Designing a minibinder for a calponin-homology domain

A tryptophan, flanked in sequence by an aspartate and a lysine, is a landmark on the target, a calponin-homology (CH) domain-containing protein from Rhabditida. The binder is a helical minibinder of 64 residues. All structures and binding effects here are computed, not measured.

Target sequence: MAARTNMFKQMDRVNSSTSPRLMNPNSIKDALLRWVQSRIQGYPNVNVTNFSSSWADGMAFCALIHRFAPDAFDFNKLDAKNRRQNFELAFRVAEEHGICPLLEVDDMILMGDRPDWKCVFTYVQCFYKQFRDHP

Starting binder: MTFREAFEIIKSVAENEDHFIELVTFLFDHGFREARGRELSPEFEAEFKARLEAALEAERRARQ

The two are predicted to dock like this:
Amino acid sequence: MAARTNMFKQMDRVNSSTSPRLMNPNSIKDALLRWVQSRIQGYPNVNVTNFSSSWADGMAFCALIHRFAPDAFDFNKLDAKNRRQNFELAFRVAEEHGICPLLEVDDMILMGDRPDWKCVFTYVQCFYKQFRDHP
Amino acid sequence: MTFREAFEIIKSVAENEDHFIELVTFLFDHGFREARGRELSPEFEAEFKARLEAALEAERRARQ
């Protein structure tokens, strides 16, 4: 366990000498979560605490893309109960703004209340990469 | 190799959260966004396979 973890951390450090903290896998996940939380501050009834259940109703995706495309739709008209509609809206607007459509609406619906965090994390990294320089 | 295929390999071989995050971060560093729905370059595929093999070998040595 420890030796294997250290080896991966060494590989990350070789890739980046300017950001050693970003080479820690748990640090990367925590940093992305905090980035999301910071960007969606002020959005009502959206509380992102993980990369699974927090994203199950699509409202977090809507808040995140709306933060970077505030004229694309009216966030206050959304309803957490309309999961499919929320995913369809968020993923469409995200693709229009350069986010690779890695995650599909049908996959999120099938995963239900506890979507695979690996899928969500991977897709949210696309948002970070696209919008990391956005004020 | 397509982006979907690479992602499924990562999910199948990753043993824990740290390992998954490292592999996915590597794929993003090599332009996942541009590989949407298309085959990844042979250069990328070779690098991905080399990293996978290195991870498996390190795991075998850690178990010894």

Each mutant is made from the parent, meaning the best design so far. Mutations are always in the binder, and target residues are identified as such.

Q: Assume E17A, F20E, I21W and E22N are introduced. Is binding predicted to drop?

A: Yes, it is predicted to drop, and the starting design remains the parent. All four mutations lie in helix 2. Neither design can be placed reliably on the target, so contacts cannot explain the difference.

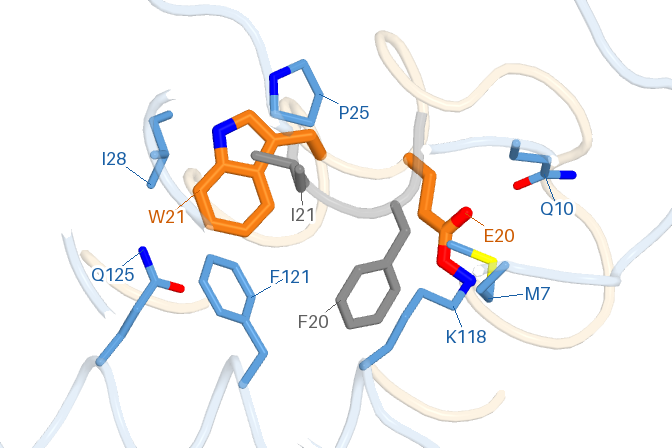
I21W and F20E near target P25, I28, K118 and F121, with the old binder overlaid on the new pose, old side chains gray, new ones orange and target residues blue. Only one of the repeated predictions is pictured each time, with dashes for its possible hydrogen bonds; some don't hold up in repeat predictions, and the text doesn't count them.

Q: Should R4K, E17D and F28Q be avoided?

A: No, they greatly boost predicted binding, and this mutant becomes the parent. The binder now has a defined position. In helix 1, K4 rests on target L102 and forms a salt bridge with target E104. In helix 2, D17 lies against target W117 and pairs with target K118, while Q28 touches target Q125 and hydrogen-bonds with target T122 and K129. Matched charges and polar contacts plausibly orient the helices, though no mutation can be credited alone.

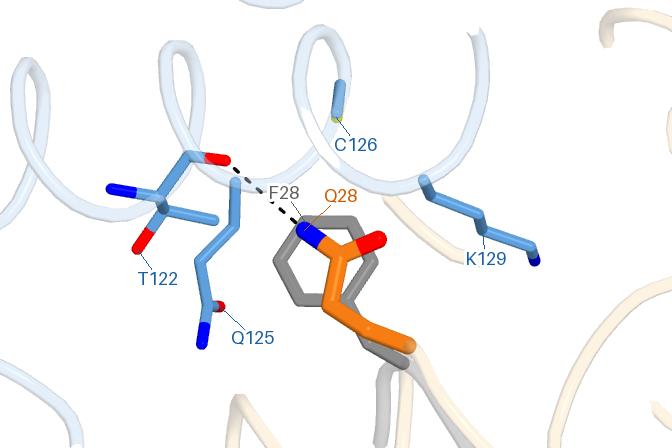
F28Q beside target T122, Q125, C126 and K129.

Q: Can F7A, V24I, E34K and R36H be regarded as beneficial for engaging the target?

A: No, they are predicted to be detrimental, and the parent stays. In helix 1, F7 covers target L102, K118, C119 and T122, whereas alanine only grazes that threonine. In the loop, H36 loses the arginine's salt bridge to target E95, and position 34 has no lasting contact either way. The binder shifts, I24 adds target T122 and K11 pairs with target D116, but these gains apparently fall short of the losses.

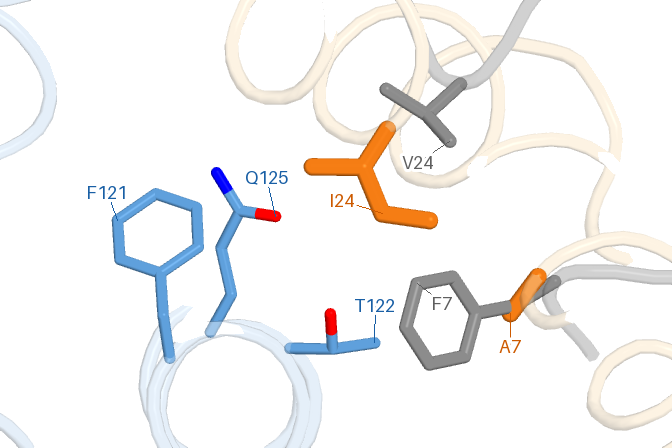
V24I and F7A near target F121, T122 and Q125, with the old binder overlaid on the new pose.

Q: Does the mutant with K11R, D17L, Q28M and D29L enhance binding?

A: No, predicted binding falls sharply, and the mutant is dropped. It has no reliable placement. In the parent, K11 touches target C119 and D29 touches target N6, while D17 and Q28 supply a salt bridge and hydrogen bonds. Leucine and methionine side chains are poor substitutes for such polar groups, which may account for the loss.

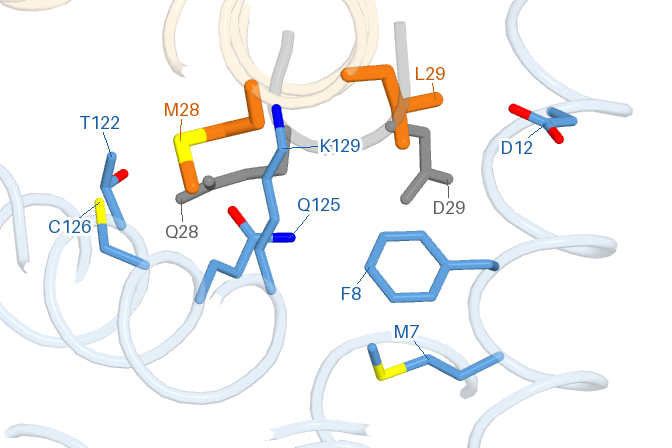
Q28M and D29L near target M7, F8, Q125 and K129.

Q: What do E8R, Q28T, D29E and R33K do to binding?

A: They enhance predicted binding and are carried forward. E29, one carbon longer than aspartate, trades a contact with target N6 for salt bridges to target K129 and R132. T28 hydrogen-bonds to target Q125. Elsewhere, F3 moves from target T122 to target C100 and C126, and K4 bonds to the backbone of target P101. Positions 8 and 33 make no persistent contact, so the helix 2 mutations seem the likelier contributors.

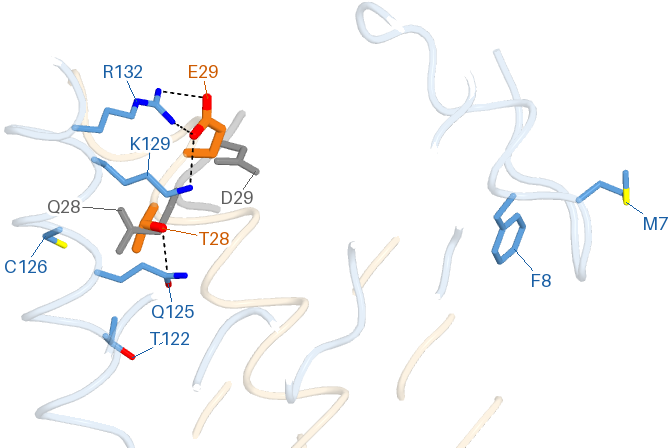
Q28T and D29E beside target Q125, K129 and R132.

Q: Assume D18Q, E29Q and F32L are introduced. Is binding predicted to drop?

A: No, it is predicted to stay about level, and the parent is kept. Position 18 still touches target P25. Q29 replaces its salt bridges with a hydrogen bond to the backbone of target Q125 and other contacts with target K129. In the loop, L32 gives up the phenylalanine's packing against target I99, C100, C126 and Q130. The contacts do not explain why this costs so little.

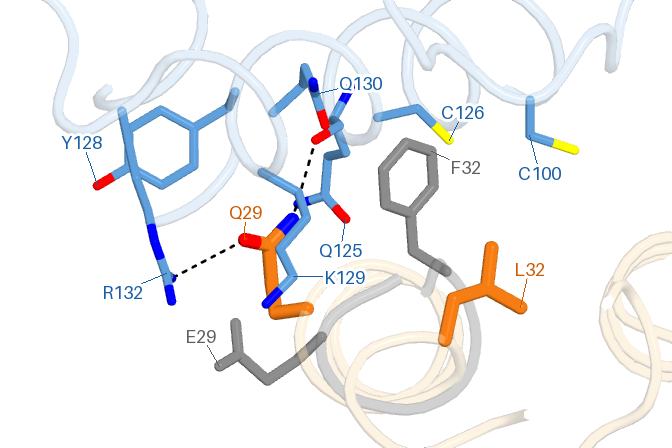
E29Q and F32L near target C100, Q125, K129 and R132.

Q: Should D18E, T25S, T28F and E29S be avoided?

A: Yes, as a set: predicted binding drops steeply, so the parent stands. Both threonines lose their hydrogen bonds to target Q125, and S29 loses the salt bridges, while position 18 stays on target P25. F28 does fit against target T122, Q125 and C126, but the binder shifts, with S25 meeting target M11 and V24 leaving target F121 and T122. The bulky ring may be displacing helix 2.

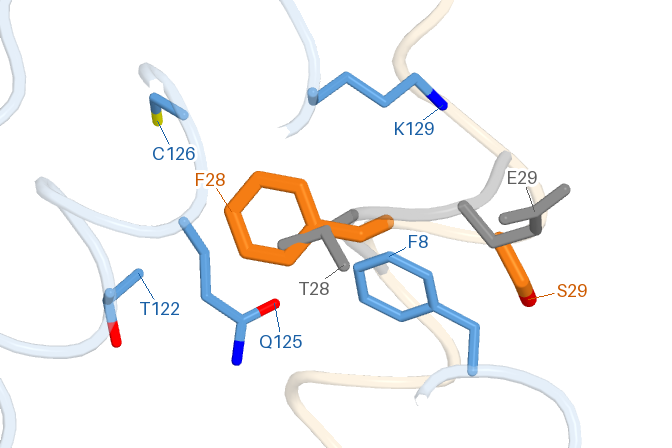
T28F and E29S near target T122, Q125, C126 and K129, with the old binder overlaid on the new pose.

Q: Can A14L, F20N, I21A and R36M be regarded as beneficial?

A: No, they are predicted to be highly detrimental and are not kept. The mutant has no dependable pose. In the parent, F20 lies on target W117 and K118, and I21 nestles among target P25, I28, K29, W117 and F121. Because A14 and R36 hardly reach the target, stripping hydrophobic bulk from helix 2 is the likelier cause.

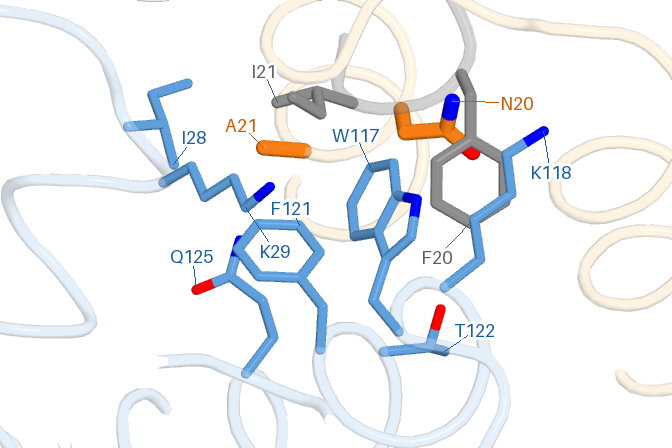
I21A and F20N near target I28, K29, W117, K118 and F121.

Q: Does the mutant with K11Y, A35T and R36S enhance binding?

A: No, predicted binding is essentially unaltered, and the parent stays. In helix 1, Y11 turns a salt bridge with target D116 into a hydrogen bond and still leans on target K118 and C119, perhaps an even trade. T35 skims target E95 and I99, and S36 makes no stable contact. T25 gains target F8, while T28 and E29 lose interactions with target K129 and F32 leaves target C100.

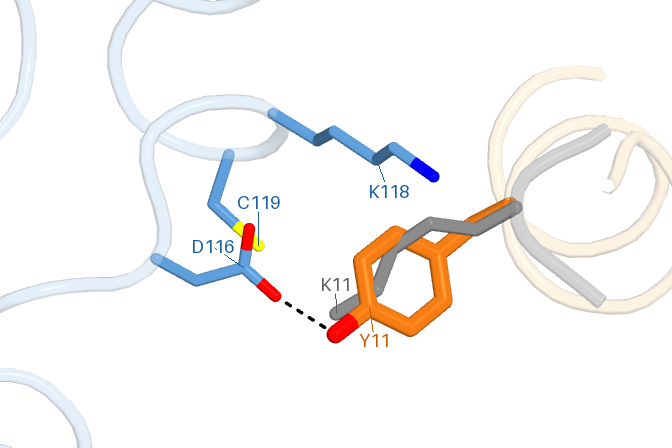
K11Y beside target D116, K118 and C119.

Q: What do F7G, D17G, F20V and E29I do to binding?

A: They severely impair predicted binding and are discarded. No trustworthy pose remains. The mutant lacks the F7 ring that covers target L102, the F20 ring on target W117, and the acids that pair with target K118, K129 and R132. Glycine also tends to destabilize helices, so several causes are possible.

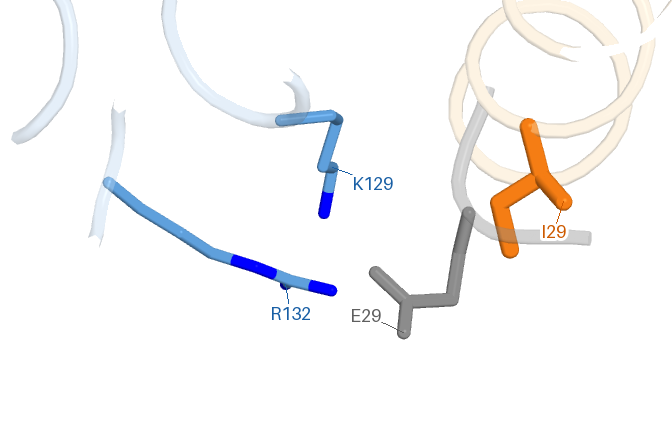
E29I near target K129 and R132, with the mutant overlaid on the parent's pose.

Q: Assume T28V, F32Y and A35S are introduced. Is binding predicted to drop?

A: Yes, it is predicted to drop, and the parent is unchanged. Valine resembles threonine in shape but lacks the hydroxyl, so V28 touches target Q125 without a hydrogen bond. Y32 bonds to the backbone of target C100 but leaves target I99, C126 and Q130, and position 35 remains free. The binder shifts, and K11 loses target C119. Lost packing and the missing hydroxyl could each contribute.

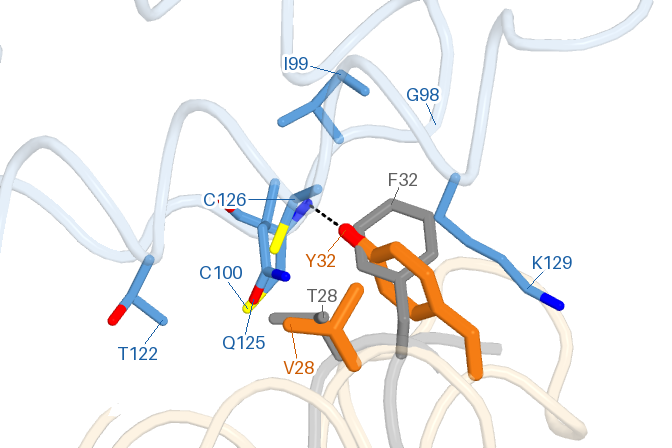
F32Y and T28V near target I99, C100, Q125 and C126.

Q: Should A14I, E22L and F32Y be avoided?

A: No, they boost predicted binding and give the new parent. Here Y32 keeps the ring's contacts with target I99, C126 and Q130 and adds a hydrogen bond to the backbone of target G98. L22 sits on target P25 as the glutamate does, and may suit that nonpolar ring better. In the loop, I14 still only brushes target K118. F32Y also appears in the previous mutant, so the accompanying mutations evidently matter.

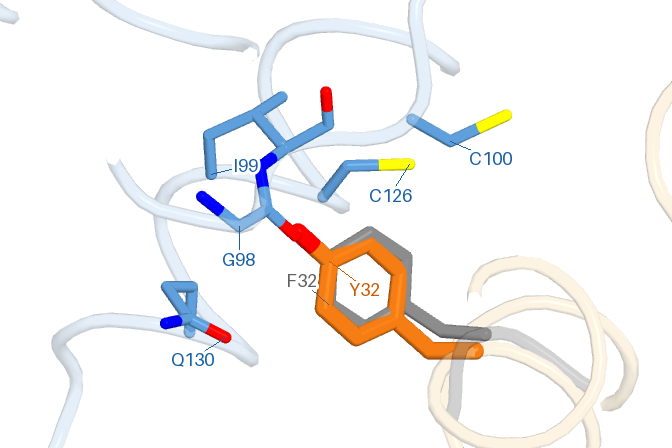
F32Y beside target G98, I99, C100, C126 and Q130.

Q: Can I21Y, V24I, E29D and A35D be regarded as beneficial?

A: No, they are predicted to be detrimental, and the parent holds. Y21 loses the isoleucine's contact with target I28, the shorter D29 reaches target K129 but not target R132, and D35 leaves target C100. I24 keeps the valine's partners. D17 also loses its salt bridge and T28 its hydrogen bond, suggesting a poorer fit along helix 2, although F7 and K11 gain target K118.

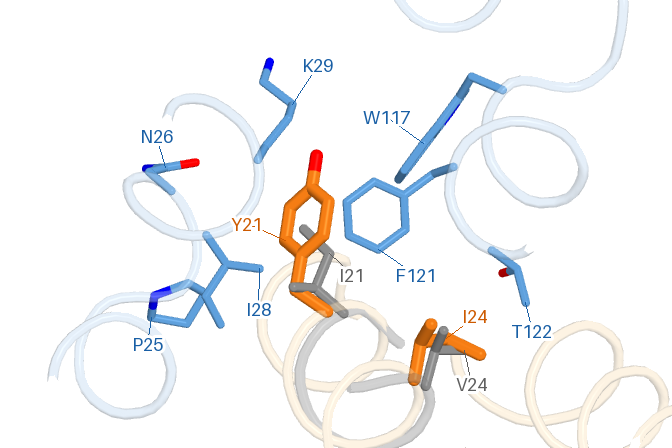
I21Y and V24I near target P25, I28, W117, F121 and T122.

Q: Does the mutant with F20Y, V24A, T25V and T28S enhance binding?

A: No, predicted binding is about the same, and the parent is retained. Y20 preserves the ring's packing and adds hydrogen bonds to target T122 and the backbone of target K118. A24 still meets target F121 and T122. V25 swaps its hydrogen bond to target Q125 for packing, while S28 keeps its own. Losses elsewhere, including the salt bridge from K11 to target D116, may cancel the gains.

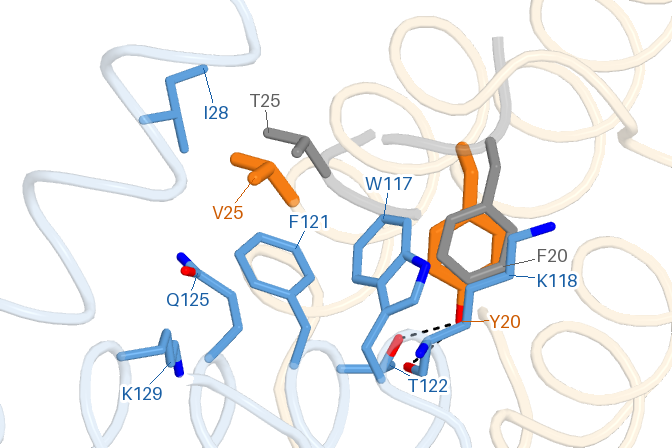
F20Y and T25V near target W117, K118, F121, T122 and Q125.

Q: What do I9L, V24T, E34G and E39P do to binding?

A: They enhance predicted binding, and this mutant becomes the parent. T24 leaves target F121, stays on target T122 and gains a hydrogen bond to target Q125 as T28 loses one. G34 lightly touches target G98, C100 and Q130, and Y32 now bonds to the backbone of both target G98 and C100. L9 and P39 have no lasting contacts. The new hydroxyl may help, as may a loop reshaped by glycine and proline.

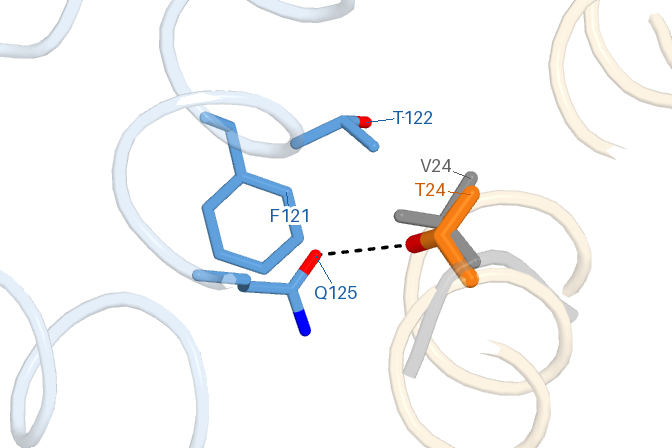
V24T beside target F121, T122 and Q125.

Q: Assume F3W, E15S, D17E and Y32V are introduced. Is binding predicted to drop?

A: Yes, a large drop is predicted, and the parent stays. V32 loses all the tyrosine's packing and hydrogen bonds. E17 pairs with target K29 instead of target K118, and K4 loses its salt bridge to target E104. W3 adds target T122 and R36 pairs with target E95, apparently too little to compensate, while position 15 remains marginal. Since an earlier mutant tolerates losing contact at position 32, valine cannot be assumed to act alone.

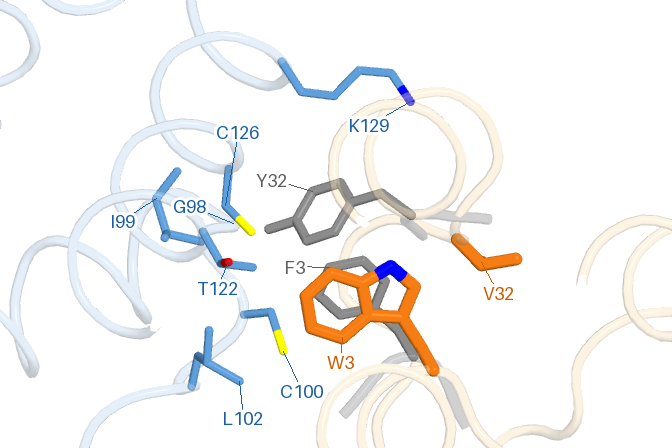
F3W and Y32V near target G98, C100, L102, T122 and C126.

The best design overall is the parent formed by I9L, V24T, E34G and E39P, which also carries R4K, E8R, A14I, E17D, E22L, F28T, D29E, F32Y and R33K relative to the start. It is predicted to bind far better than the starting binder, through a confidently modelled interface.

Final binder: MTFKEAFRLIKSVIENDDHFILLTTFLTEHGYKGARGRPLSPEFEAEFKARLEAALEAERRARQ

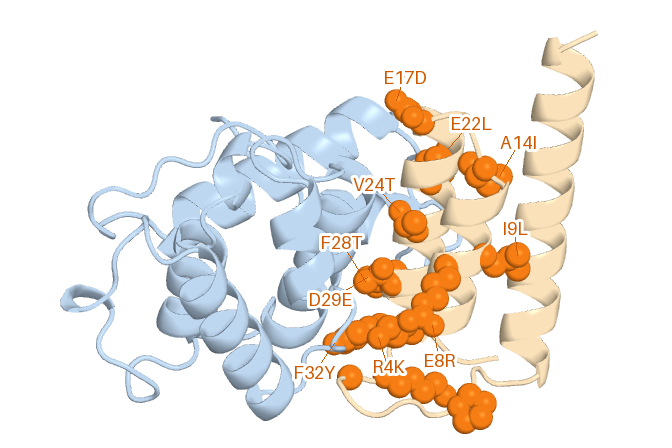
The final complex, with the target pale blue, the binder pale orange and side chains that differ from the start as orange spheres.

What this target wants must be inferred from mutations made in groups. The predictions favor a hydrophobic center: phenylalanines at binder positions 3 and 7 against target L102 and nearby cysteines, an aromatic ring at 20 against target W117 and K118, and isoleucine at 21 among target P25, I28, W117 and F121. Around it they favor matched charges, with lysine at 4 for target E104, aspartate at 17 for target K118 and glutamate at 29 for target K129 and R132. Lysine at 11 can pair with target D116, though tyrosine there and glutamine at 29 are tolerated.

The predictions also favor small hydroxyl-bearing side chains among binder positions 24, 25 and 28, facing target Q125, and a tyrosine at 32 that stays packed while reaching the backbone of target G98 and C100. They disfavor combinations that remove the rings at 7 or 20, replace I21 or D17, shorten the side chain at 29, or put a nonpolar residue at 28.